Student: The target is an HTH lysR-type domain-containing protein from Alphaproteobacteria: MATLSIRIDLGQDNRVGPGKVQLLEMIAEHGSISAAGRALGMSYRRAWMLVEAMNTGFGQPVVESQIGGKAGGGARLSAFGTDVIAHYRAIERAAEKAAAPFLARLAPQRTEAGALDPAEDPRPPDERGSNAPYAASERST

The starting nanobody, numbered sequentially, is: QVQLVESGGGLVQAGGSLRLSCAASGFSVSEYAVYWYRQAPGKEREWVAAILGISGVTEYADSVKGRFTISRDNAKNTVYLQMNSLKPEDTAVYYCYVIANGKYWGQGTQVTVSA

A model of the two together, with the target as the first chain:
Amino acid sequence: MATLSIRIDLGQDNRVGPGKVQLLEMIAEHGSISAAGRALGMSYRRAWMLVEAMNTGFGQPVVESQIGGKAGGGARLSAFGTDVIAHYRAIERAAEKAAAPFLARLAPQRTEAGALDPAEDPRPPDERGSNAPYAASERST
Amino acid sequence: QVQLVESGGGLVQAGGSLRLSCAASGFSVSEYAVYWYRQAPGKEREWVAAILGISGVTEYADSVKGRFTISRDNAKNTVYLQMNSLKPEDTAVYYCYVIANGKYWGQGTQVTVSA
């Protein structure tokens, strides 16, 4: 099954992909960088570095510190940070819609079962996702 | 604090129109994206439309594109969903939603479209 993984290059080393956006969503849900990182299976140091990269790359706060947060320091999204999520997800939806007919043509030929054999991916496991965002589902509510 | 209150739902015949309102408090609709979702009986809540905060860009699910229009009145801090050419499959509870200092849902407003 073919899917898109979208990374947006905004120039000046400001790149936004699914991992950074998932982290922002988890910060909104959990109120701390540490808790958000744990939900995504990443270390606090990595989560903090991604936050710092976003704040620097956009030149304004995407994530703000809050006094009295949970372990790992309190954090919340700025209004701009929520807007980054909203625009990224809108781009993602638009791109998936536009790509659907082309992705269907690129998908591997389906057999009678209609499933891909996982053994057909020749890449070593550590190259496939050692730095990729984890596949934690987004939560609504 | 953050609160969303939907209104404007009701019973309407297929082909008719309704306008939903989402009155917001505790944040500015001009700065935060506001979303409409709906939930039909026995189904999961699904996204319908969004108006993005600072940019004001609007976006729609394919099932409602061309029939529904999301808009906002910044002075009233209210987001609207104009629903035209309504179909029975649009029958659902409609919710507005925001990510601000947390994730917040309104109480919902029932829309029922009779054949």

Tutor: Every structure and binding effect here is inferred by computation rather than observed.

Student: What is the expected affinity change for the binder mutant Y32→T, A33→V, G53→D?

Tutor: A large predicted decrease, with no reliable pose. In the starting design, CDR1's Y32 rests on target A79 and T82, A33 grazes A86, and the backbone of CDR2's G53 hydrogen-bonds to D83. Threonine has less reach than tyrosine, and aspartate may repel D83, but the effects can't be separated.

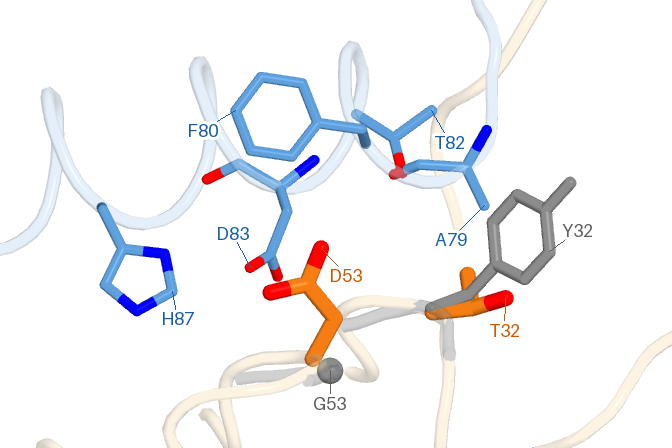
Y32→T and G53→D near target A79, T82 and D83, with old side chains gray, new ones orange and target residues blue. Dashes in these pictures mark polar contacts in a single prediction; a bond that most other predictions lack is treated as absent in the text.

Student: Gain, loss or no change from I54→S with S55→G in CDR2?

Tutor: A large predicted loss, leaving the pose uncertain. I54 only brushes target D83, but S55 hydrogen-bonds to target H87. Glycine has no hydroxyl for that bond, and both edits may loosen the loop.

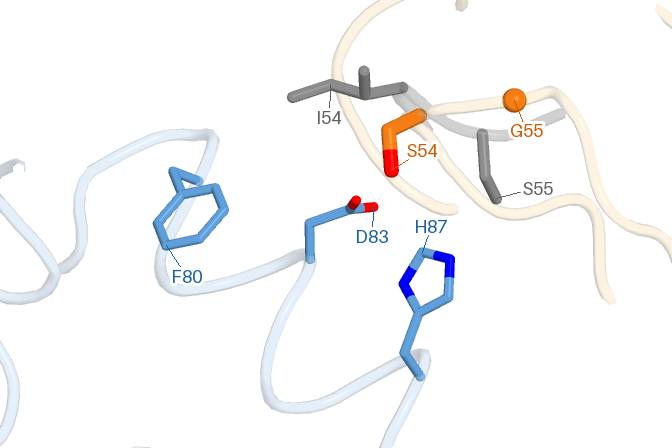
I54→S and S55→G beside target F80, D83 and H87.

Student: Can E31→K with Y97→R out-bind the incumbent, our best design so far?

Tutor: Yes, it is predicted to, and it takes over. E31 skims target A79 and D83, whereas K31 packs against A79. Removing an acid near D83 plausibly helps. Binder position 97 makes no lasting contact either way, while N101 in CDR3 gains a hydrogen bond to target L77's backbone.

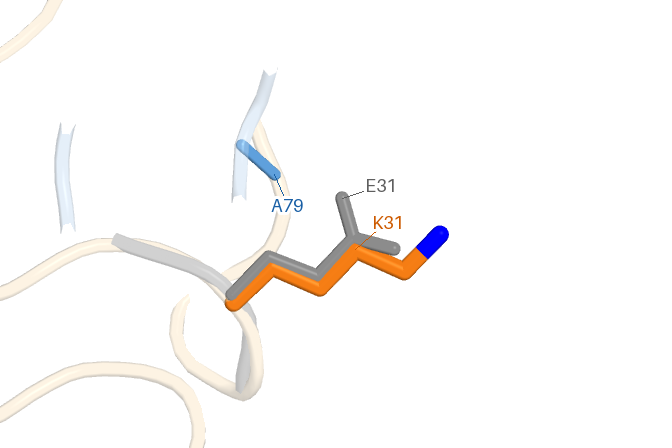
E31→K beside target A79.

Student: Would you keep or drop R97→Y with A100→K in CDR3?

Tutor: Drop it; predicted binding suffers badly, and no dependable pose emerges. R97 has no stable target contact, and A100 just grazes target A28 and T82. Such light contacts don't explain so large a loss.

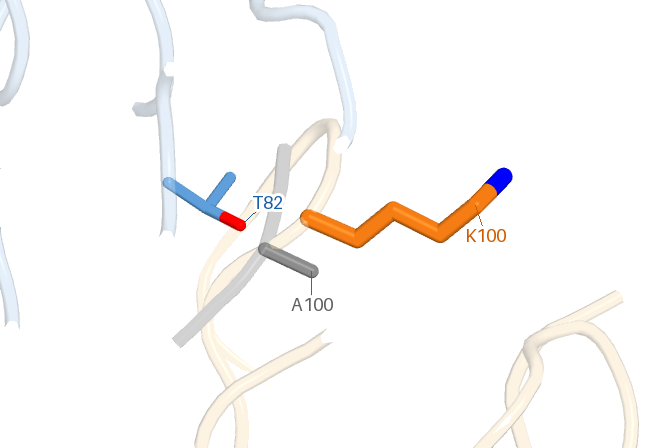
A100→K beside target T82.

Student: True or false: Y32→G, A33→T and G53→D would cost the binder some binding.

Tutor: True, much predicted binding is lost, along with a credible pose. Glycine removes the ring lying on target A79 and T82, threonine adds bulk near A86, and aspartate again brings negative charge toward D83. Any of these could contribute.

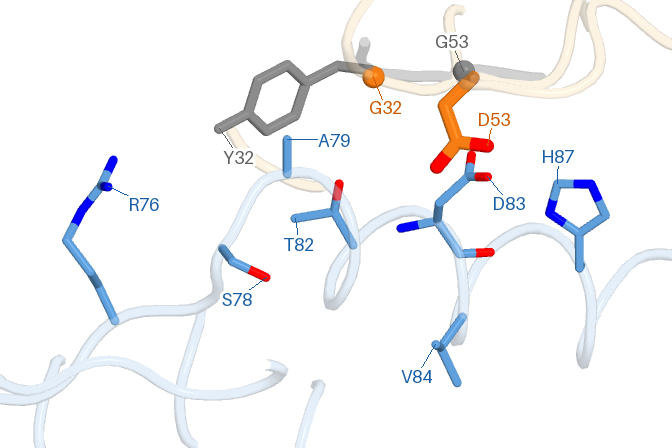
Y32→G and G53→D near target A79, T82 and D83.

Student: Does I54→R with V57→L cost us anything in binding?

Tutor: No, it gains predicted binding and becomes the incumbent. I54 now packs against target D83 and hydrogen-bonds to it through the backbone; R54 only brushes Q60, A79, F80 and D83. Neither V57 nor L57 holds a contact, while binder E59 gains packing on target R93. Positive charge near D83 may help, though no salt bridge appears there.

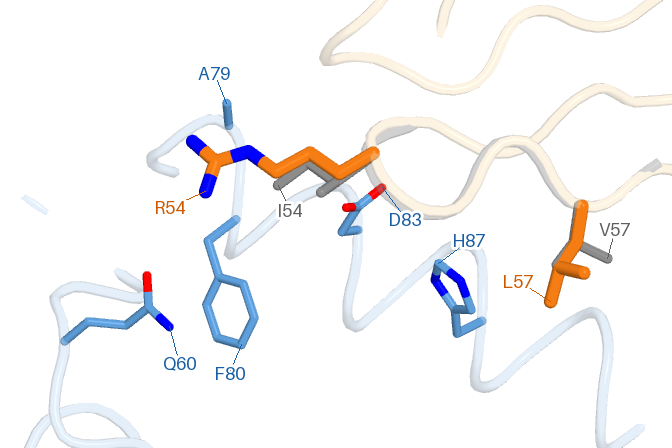
I54→R and V57→L with target Q60, A79, F80 and D83.

Student: What affinity change is expected for T58→I, I99→M and A100→K?

Tutor: None to speak of in the prediction, so the incumbent stays. Binder position 58 remains without steady contact. I99 grazes target T82, whereas M99 packs against I85, and K100 skims A28 and T82 as alanine does. So lysine can be tolerated here.

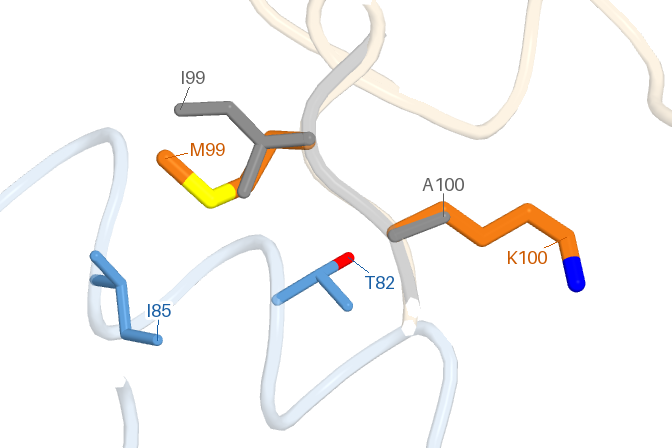
I99→M and A100→K near target T82 and I85.

Student: Gain, loss or no change from G53→R with E59→H?

Tutor: A large computed loss, without a trustworthy pose. E59 in CDR2 lies against target A90 and R93 and forms a salt bridge with R93, which histidine cannot replace. Arginine may also crowd the place where G53's backbone bonds to target D83.

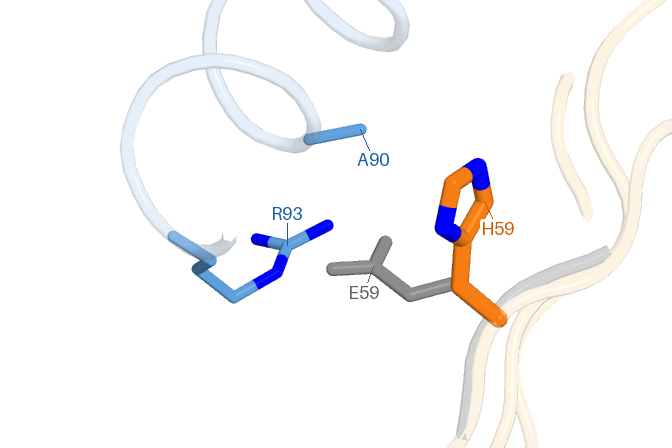
E59→H beside target A90 and R93.

Student: Can R54→H with N101→V out-bind the incumbent?

Tutor: No, it is predicted to fall far short, with no settled pose. N101 packs against target R76 and L77 and hydrogen-bonds to L77's backbone; valine's side chain cannot hydrogen-bond. Histidine also gives up most of the positive charge near target D83.

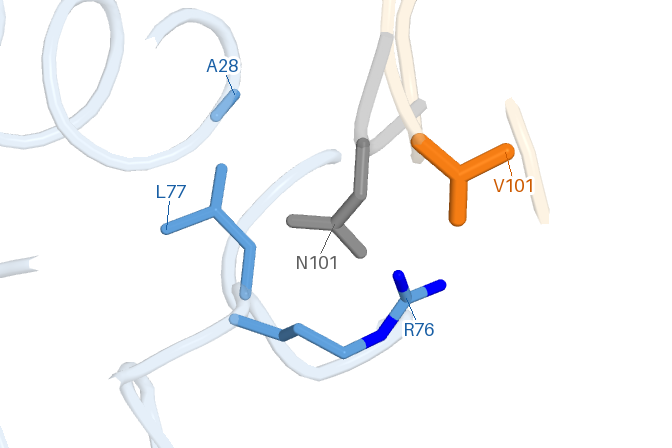
N101→V near target A28, R76 and L77.

Student: Would you keep or drop L52→V with K103→L?

Tutor: Drop it; modelled binding falls sharply and the pose becomes uncertain. L52 in CDR2 covers target A86 and H87, which the shorter valine may not reach. Leucine at 103 in CDR3 cannot keep lysine's salt bridge with target E29.

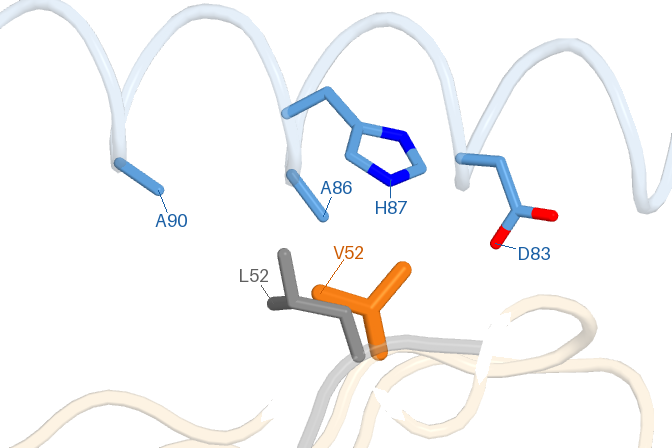
L52→V near target A86 and H87.

Student: True or false: Y32→Q, L52→E and N101→E would weaken binding.

Tutor: True, the predicted loss is large, and no convincing pose remains. Glutamine removes the ring from target A79 and T82, and glutamate puts charge where leucine covers A86 and H87. At 101, glutamate lacks the amide that probably donates the bond to target L77.

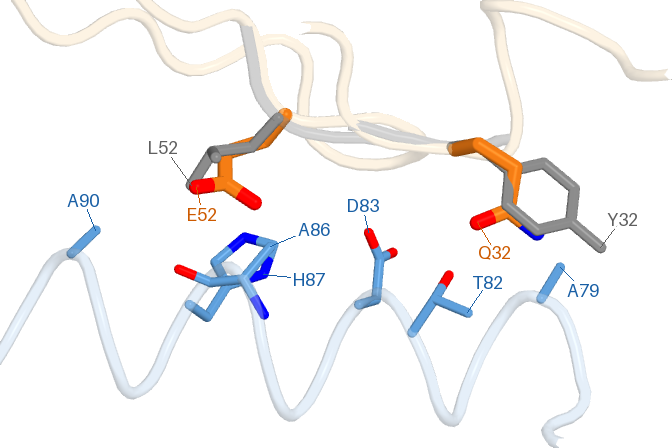
L52→E and Y32→Q near target A79, T82, A86 and H87.

Student: Does A33→V with E59→Y cost us anything?

Tutor: Yes, a great deal of predicted binding, and the pose is unresolved. Tyrosine, like histidine, cannot form E59's salt bridge with target R93. Valine may also fit poorly where A33 just touches target A86.

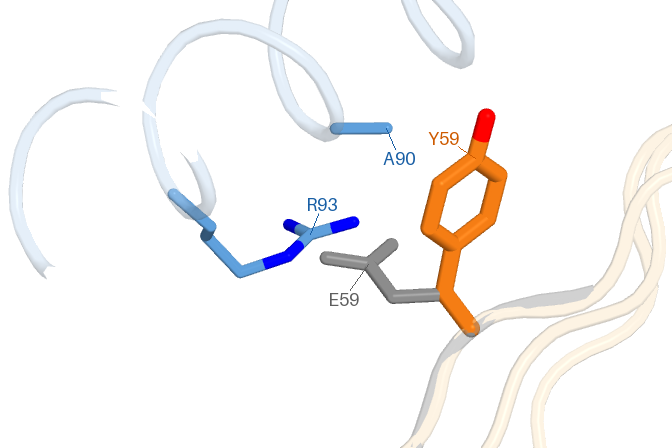
E59→Y beside target A90 and R93.

Student: What is the expected affinity change for A33→G, L57→A and N101→E?

Tutor: A large predicted decrease, with no reliable placement. A33 barely meets target A86 and L57 has no lasting contact, so suspicion falls on losing N101's bond to target L77. Nearby target R76 apparently isn't enough to make glutamate welcome, though the other edits could affect loop shape.

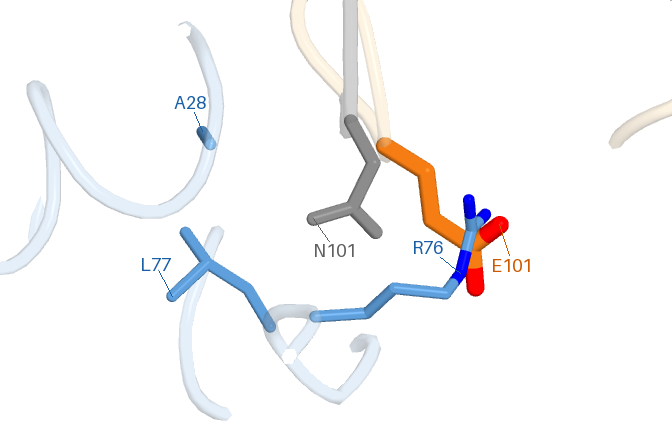
N101→E near target A28, R76 and L77.

Student: Gain, loss or no change from Y32→R, G53→R and L57→E?

Tutor: A heavy predicted loss, with no dependable pose. L57 holds no contact, but Y32's ring leaves target A79 and T82, and G53 gains bulk beside D83. Mutants with either charge at 53 fare badly, suggesting that space or backbone shape matters, though other edits always accompany them.

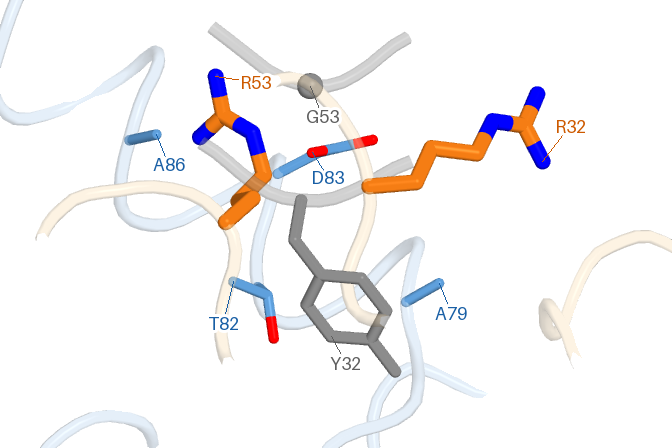
Y32→R and G53→R near target A79, T82, D83 and A86.

Student: Can R97→Y, I99→M and A100→K out-bind the incumbent?

Tutor: Yes, it is predicted to, and it replaces the incumbent. Binder position 97 still makes no steady contact. M99 packs against target A28, where I99 only grazes T82, and K100 sits near target R76, a like charge, instead of skimming A28 and T82. Methionine's flexible reach may help, but these edits also occur in mutants that tie or lose, so the combination seems to matter.

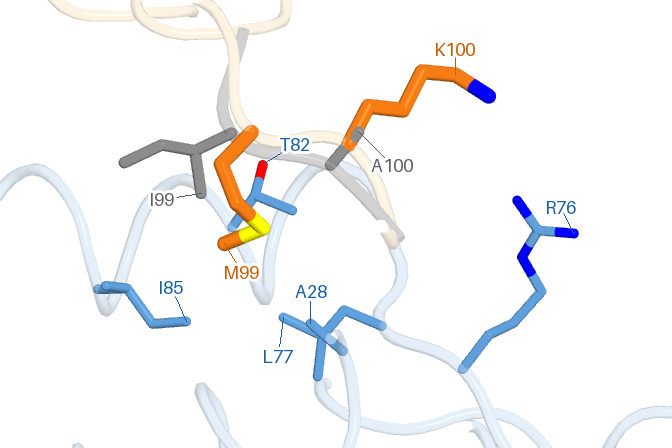
I99→M and A100→K near target A28, R76 and T82.

Student: Which design is best overall?

Tutor: That one, carrying E31→K, I54→R, V57→L, I99→M and A100→K, with Y97 restored. It is predicted to bind far better than the start, with moderate confidence in its interface: QVQLVESGGGLVQAGGSLRLSCAASGFSVSKYAVYWYRQAPGKEREWVAAILGRSGLTEYADSVKGRFTISRDNAKNTVYLQMNSLKPEDTAVYYCYVMKNGKYWGQGTQVTVSA

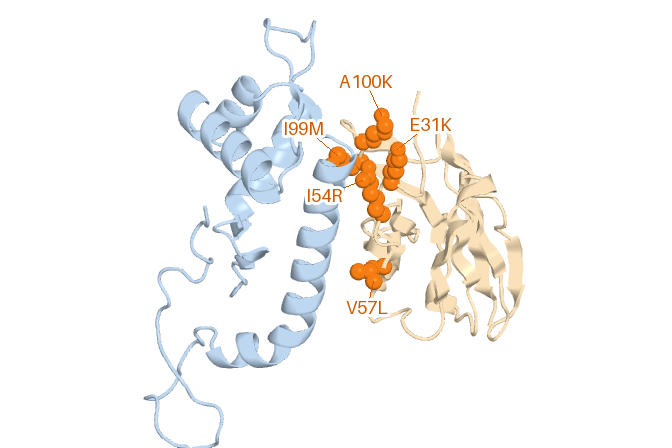
The final complex, target pale blue and binder pale orange, with side chains that differ from the start as orange spheres.

Student: What does this target want from a binder?

Tutor: Along its helical face, the predictions favor an aromatic Y32 on target A79 and T82, a hydrophobic L52 on H87, a hydroxyl at S55 bonding to H87, and a backbone bond to D83, here from R54. Target R93 takes a salt bridge from E59 and packing from framework W47, while target K97 pairs with framework D62. In CDR3, they favor M99 against target A28 and N101's amide at the R76–L77 strand.

They discourage acids near target D83, replacing binder G53 or A33, and giving up the ring at 32, the acid at 59 or the amide at 101. Binder K65 and K100 remain near target K97 and R76, like charges that seem tolerated. Because edits always come in groups, each single-position preference is an inference.